# Designing a minibinder against MIP18 family-like domain-containing protein

The target is MIP18 family-like domain-containing protein.

Target sequence: MTFTKDDIIDILKTVLDPEVHLDVWTMGLIYNIEVTGKKVAILMTYTTPFCPWGPQLNDEIITTLKDHLGATEVDITLTFDPPYKMTEDLRAMLGI

Starting binder sequence: MSEREFIRRLARYLRRFAERYPGEAREEFRRYGLPSDFEAAARRYAEIMGEQQRALMRVILAQQ

A model of the two together, with the target as the first chain:
């Protein structure tokens, strides 16, 4: 059983940010994805460093990738450098 | 929402974060130069937010 970066992106499009209710990929929260065998490393951010739901979001990503793609190890690194910035498309979708 | 209401909701948001993740809250408050009082912290964080961050935070806080 193998999976690609595109398979991971498809899964991430199913994981919703609990505060904005849009998927983490569309929101631009995912900065980088690296795949080595069945190990996945994700560099991501939150909309704010004070998000009360951040760790739960991380846990959902890890569980979903393991359960749906058979990833054996999922490592999430959180960064706020650069600070989160909404895409032009996301601003339009939110009406802001 | 008014600035007063924004600050009130932001303070509640910061309190919720701190209650869930007290270690992370200490570190992040220190990193951003926020005082320990949640209303004062909210006023300070609102001062340092960029315009885009403030707009997004209004969306987030409107659902509280």
């Amino acid at each position: 059983m193998t999976f690609t970066k595109d398979d991971i992106i498809d899964i991430l499009k199913t994981v919703l940010d609990p505060e904005v209710h849009l998927d983490v990929w569309t929101m631009g929260l995912i900065y980088n994805i690296e795949v080595t065998g069945k190990k996945v490393a994700i560099l991501m951010t939150y909309t704010t460093p004070f998000c009360p739901w951040g760790p739960q979001l991380n846990d959902e990503i890890i569980t979903t990738l393991k359960d749906h793609l058979g990833a054996t190890e999922v490592d999430i690194t959180l960064t706020f450098d650069p600070p989160y910035k909404m895409t032009e498309d996301l601003r339009a979708m939110l009406g802001i | 929402m008014s600035e007063r209401e924004f600050i009130r909701r932001l303070a509640r948001y910061l309190r919720r974060f701190a209650e869930r993740y007290p270690g992370e809250a200490r570190e992040e408050f220190r990193r951003y130069g926020l005082p320990s009082d949640f209303e004062a912290a909210a006023r300070r964080y609102a001062e340092i937010m960029g315009e885009q961050q403030r707009a997004l935070m209004r969306v987030i806080l409107a659902q509280q």

Every structure and outcome here comes from prediction, and nothing has been measured.

## Helix 4 and the other helices

Y32->M + Q52->W ranks worse than the starting binder, which remains the working design. In helix 2, M32 keeps the tyrosine's contacts with target P49 and F50. In helix 4, W52 lies against target K85 and M86, as glutamine does, and also reaches Y84. Other contacts shift, with binder Y13 replacing Y45 as a hydrogen-bond partner of target T48. Neither substitution can be blamed alone.

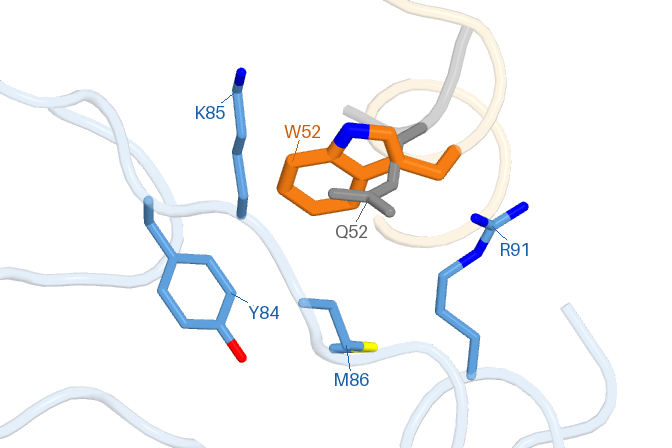
Q52->W beside target Y84, K85, M86 and R91, with the old side chain gray, the new one orange and target residues blue. The close-ups each come from a single predicted structure, whose polar contacts are dashed; the text follows the consensus of the predictions, so the two can differ.

Y45->M + Q52->I ranks far worse, and the binder has no reliable placement. Methionine lacks the hydroxyl with which Y45, in helix 3, bonds to target T48, while isoleucine puts a branched hydrocarbon beside target K85. Either could be responsible.

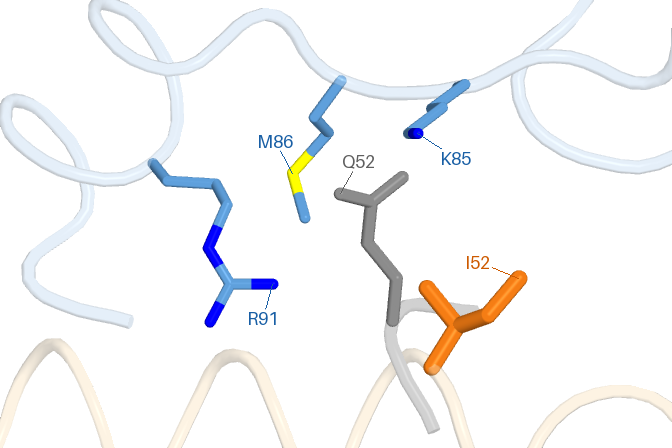
Q52->I, overlaid on the earlier pose, with target K85, M86 and R91.

With Q53->H, the ranking is essentially unchanged. This helix 4 glutamine only grazes target T47 and T48, whereas histidine hydrogen-bonds to the T47 backbone and rests on T48. The closer contact brings no evident benefit, so Q53 stays.

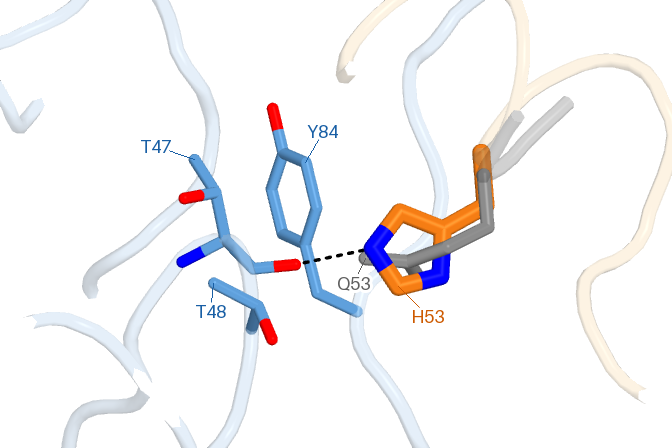
Q53->H near target T47, T48 and Y84.

The design with R20->A + Q52->M ranks far worse, and its docking is uncertain. In helix 1, R20 lies along target P52 and W53 and hydrogen-bonds to target Q56 and the P52 backbone. Alanine is too short to do this, a plausible cost that cannot be separated from the methionine's effect.

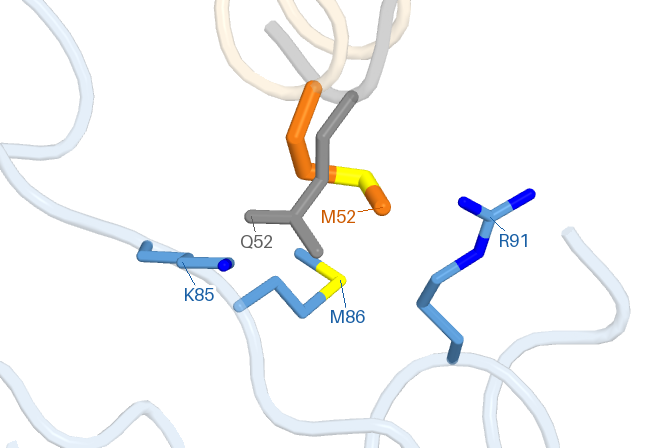
Q52->M near target K85, M86 and R91.

## The loops beside target F50 and P52

L34->K ranks far worse, leaving no trustworthy model of the complex. The loop leucine joins binder L14, F17, F29 and Y32 around target F50. A charged amine is probably hard to accommodate in this nonpolar pocket.

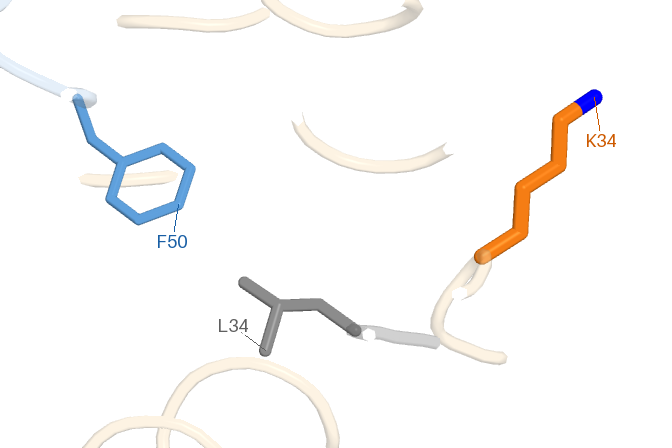
L34->K, overlaid on the earlier pose, with target F50.

Y21->E also ranks far worse, with the binder's position unresolved. This loop tyrosine covers target P52 and P55 and donates a hydrogen bond to the P52 backbone. Glutamate cannot donate that bond, and its charge likely suits the proline rings poorly.

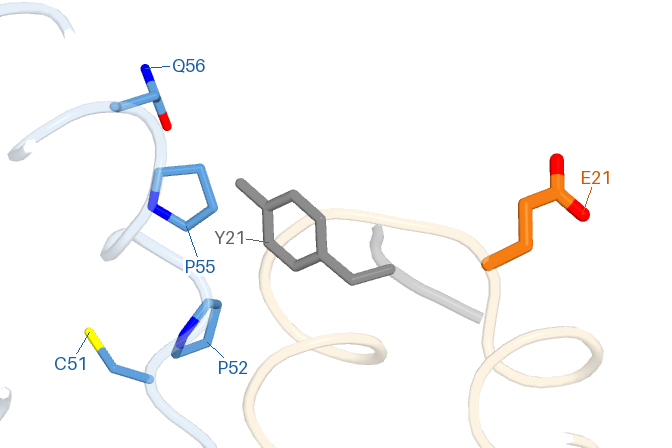
Y21->E, overlaid on the earlier pose, with target C51, P52, P55 and Q56.

## Helix 4 along target Y84 to M86

Q52->V ranks far worse and yields no dependable pose. Changing binder position 52 is therefore enough to upset the prediction. Valine may fit poorly because it offers no polar group near target K85, and its branching is unfavorable in a helix.

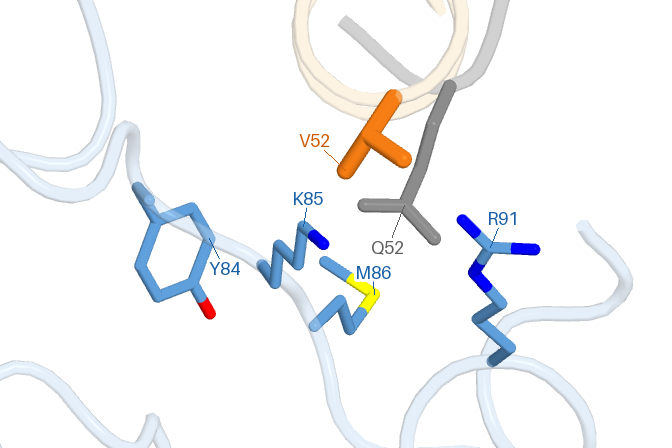
Q52->V near target Y84, K85, M86 and R91.

For L56->K, the ranking is far worse and the binding mode unclear. One turn beyond Q52, the leucine nestles among target T47, Y84 and M86. Lysine would presumably have to shed water from its charged tip to occupy that largely nonpolar site.

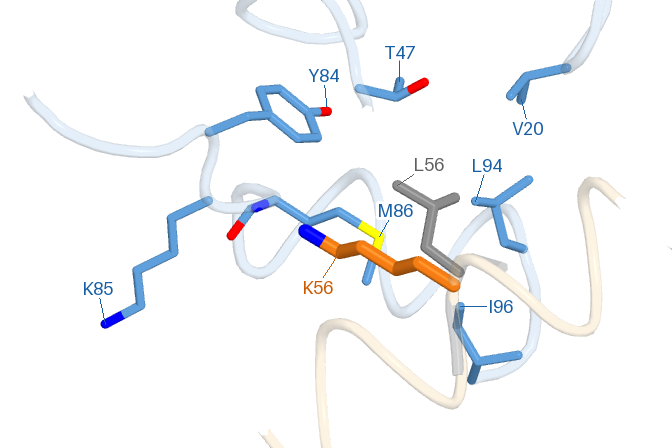
L56->K, overlaid on the earlier pose, among target residues including T47, Y84 and M86.

## The helices around target F50 and E19

F17->N + Y45->A ranks worse. In helix 1, F17 spans target F50, C51 and P52, but asparagine reaches only P52. A45 still touches target F50 but cannot bond to T48. Binder Y21 gains a hydrogen bond to target Q56 and binder I48 meets F50, while binder Y13 and R16 lose packing. The new contacts apparently cannot make up for removing both aromatic rings.

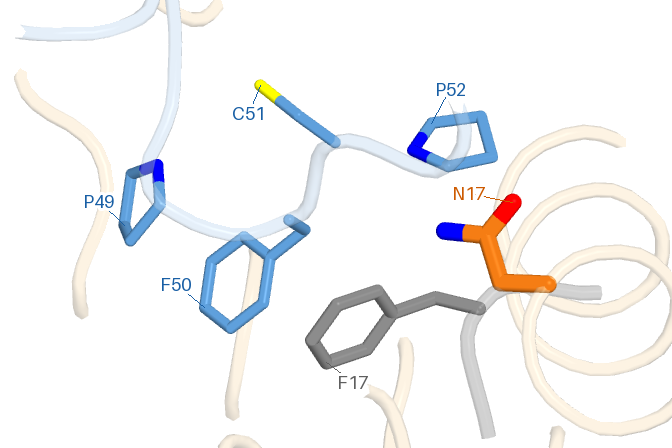
F17->N near target P49, F50, C51 and P52.

Y13->K + Y45->M ranks far worse, without a credible docked structure. The helix 1 tyrosine hydrogen-bonds to target E19 and presses against T48, F50 and P52. Lysine could in principle pair with E19, but offers no broad ring. Its effect is unclear because Y45 also changes.

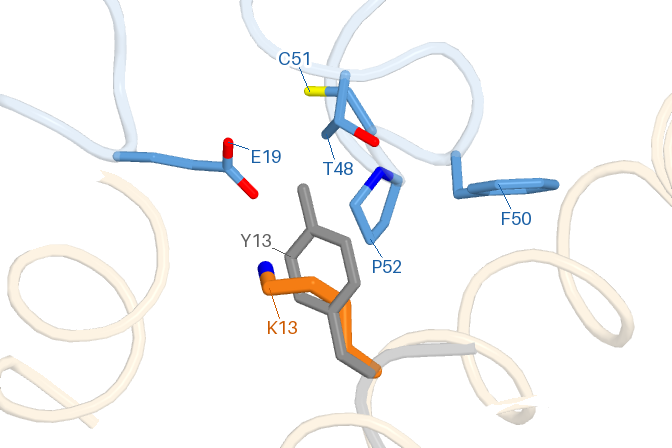
Y13->K, overlaid on the earlier pose, with target E19, T48, F50, C51 and P52.

Combining R31->A + I60->S gives a far worse rank and an ill-defined complex. Alanine removes the helix 2 salt bridge to target D81, and serine shortens the helix 4 side chain that leans on target E19. Which loss matters more is unknown.

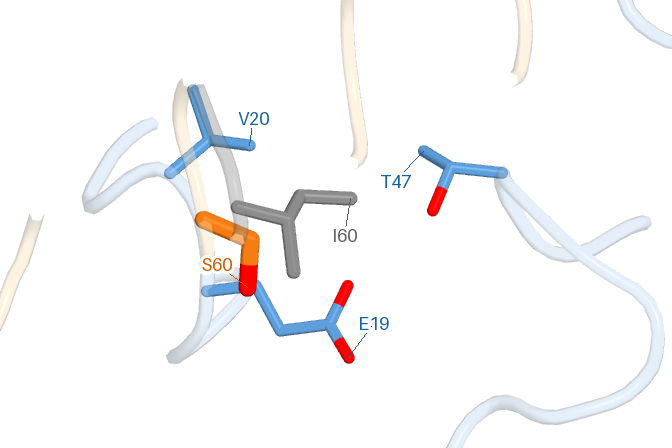
I60->S near target E19, V20 and T47.

## Binder positions 52 and 34

Q52->Y ranks far worse, and the prediction fails to settle on a pose. The ring may sit awkwardly by target K85 and M86, though bulk alone is a weak explanation, since the design containing the larger W52 still docks.

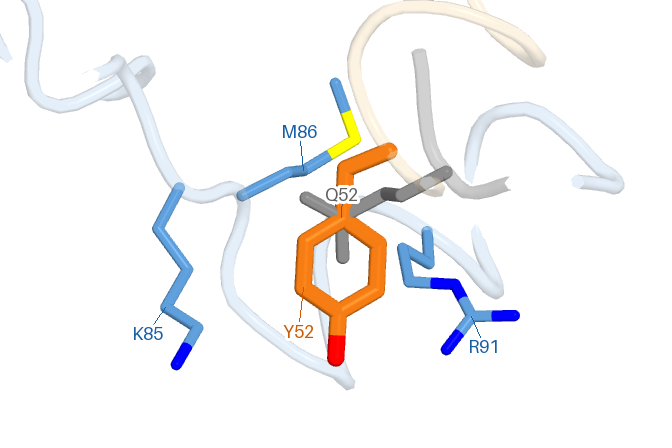
Q52->Y near target K85, M86 and R91.

With L34->Y, the design ranks far worse and cannot be placed reliably. As neither lysine nor tyrosine is tolerated, this spot against target F50 seems to favor a compact, nonpolar side chain.

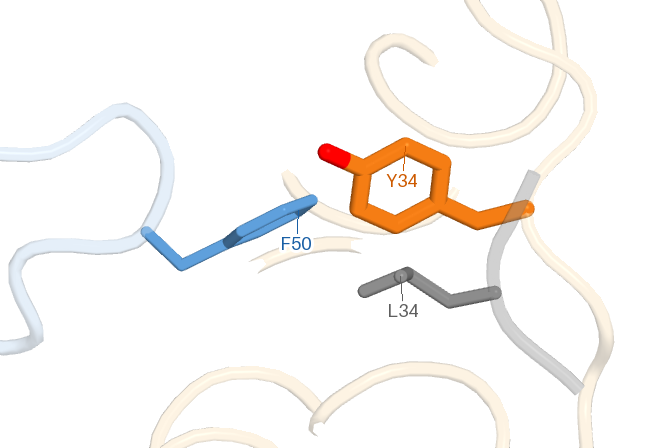
L34->Y near target F50.

Q52->D ranks better and enters the working design. Aspartate gives up glutamine's packing against target K85, keeps contact with M86 and forms a salt bridge with R91. Its negative charge likely complements this basic patch in a way the uncharged replacements cannot.

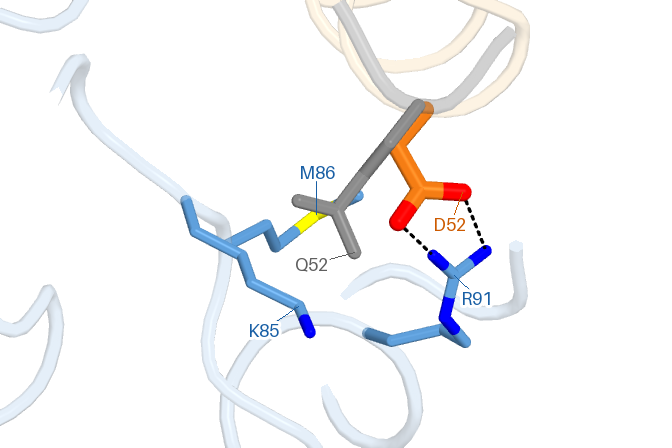
Q52->D near target K85, M86 and R91.

## Side chains facing target P49 to P55 and R91

Y21->M + G50->D ranks better than the working design, and both substitutions are carried forward with D52. M21 still covers target P52 and P55 but loses the backbone hydrogen bond. Given the glutamate result, nonpolar contact seems to matter more here than that bond. Binder position 50, in a loop, has no persistent target contact before or after. Hydrogen bonds from binder Y45 to target T48 and binder Q53 to the target T47 backbone also disappear. The contacts do not explain the gain, and neither substitution can be credited alone.

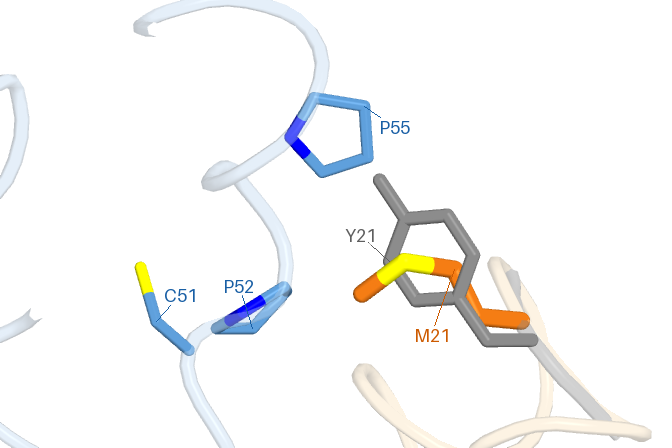
Y21->M near target C51, P52 and P55.

Adding E28->Q earns a better rank, and the working design keeps it. This helix 2 residue stays against target F50 and gains a hydrogen bond to the P49 backbone. The likely reason is that an amide can donate to a backbone carbonyl, whereas a carboxylate of similar shape cannot.

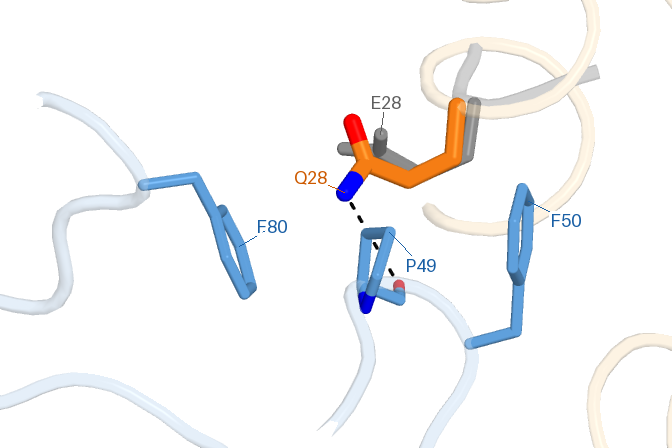
E28->Q near target P49, F50 and F80.

R20->E + D52->E ranks worse, so neither is kept. E20 merely brushes target P52, losing arginine's hydrogen bonds and its contact with W53. In the working design, D52 now forms salt bridges with target K85 and R91 and touches M86; the longer E52 retains only the R91 bridge. Binder L56 picks up contact with M86, but losses at either substituted position could outweigh it.

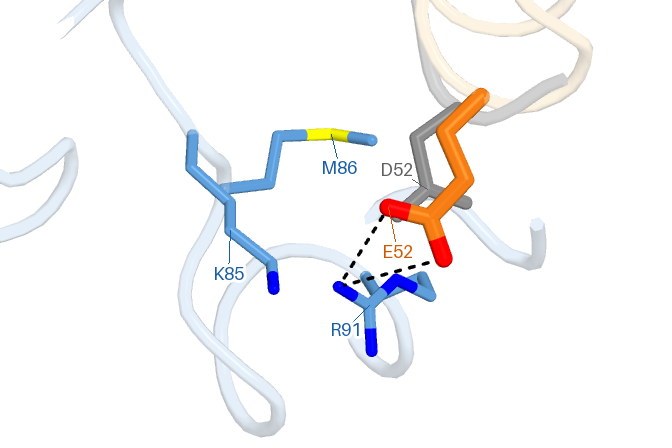
D52->E near target K85, M86 and R91.

## The whole interface

The best design carries Y21->M + E28->Q + G50->D + Q52->D. It ranks far better than the start, and its interface is predicted with confidence.

Final binder sequence: MSEREFIRRLARYLRRFAERMPGEAREQFRRYGLPSDFEAAARRYAEIMDEDQRALMRVILAQQ

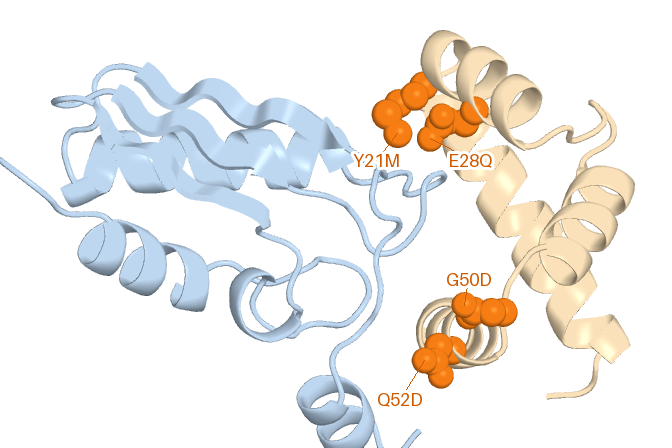
The final complex, with the target pale blue, the binder pale orange and side chains that differ from the start as orange spheres.

The predictions favor an aromatic and aliphatic pocket around target F50, built from binder Y13, L14, F17, F29, Y32, L34 and Y45. At its edge, they favor hydrogen-bond donors: Y13 for target E19, Q28 for the target P49 backbone, and R20 for target Q56 and the P52 backbone. Binder position 21 appears to need an uncharged surface, such as methionine or tyrosine, over target P52 and P55.

On helix 4, the models prefer a short acid at position 52, facing target K85 and R91, and leucine at 56, against target T47 and Y84. Binder A55 and V59 cover target I96, M57 meets target T48, I60 meets target E19, and Q63 bonds to target H21, though none of these is varied alone.

The clearest things to avoid in these predictions are glutamate at binder position 21, lysine at 34 or 56, tyrosine at 34, and valine or tyrosine at 52. Paired substitutions also caution against replacing Y13, F17, R20 or Y45. An extra hydrogen bond, as H53 shows, does not by itself ensure better predicted binding.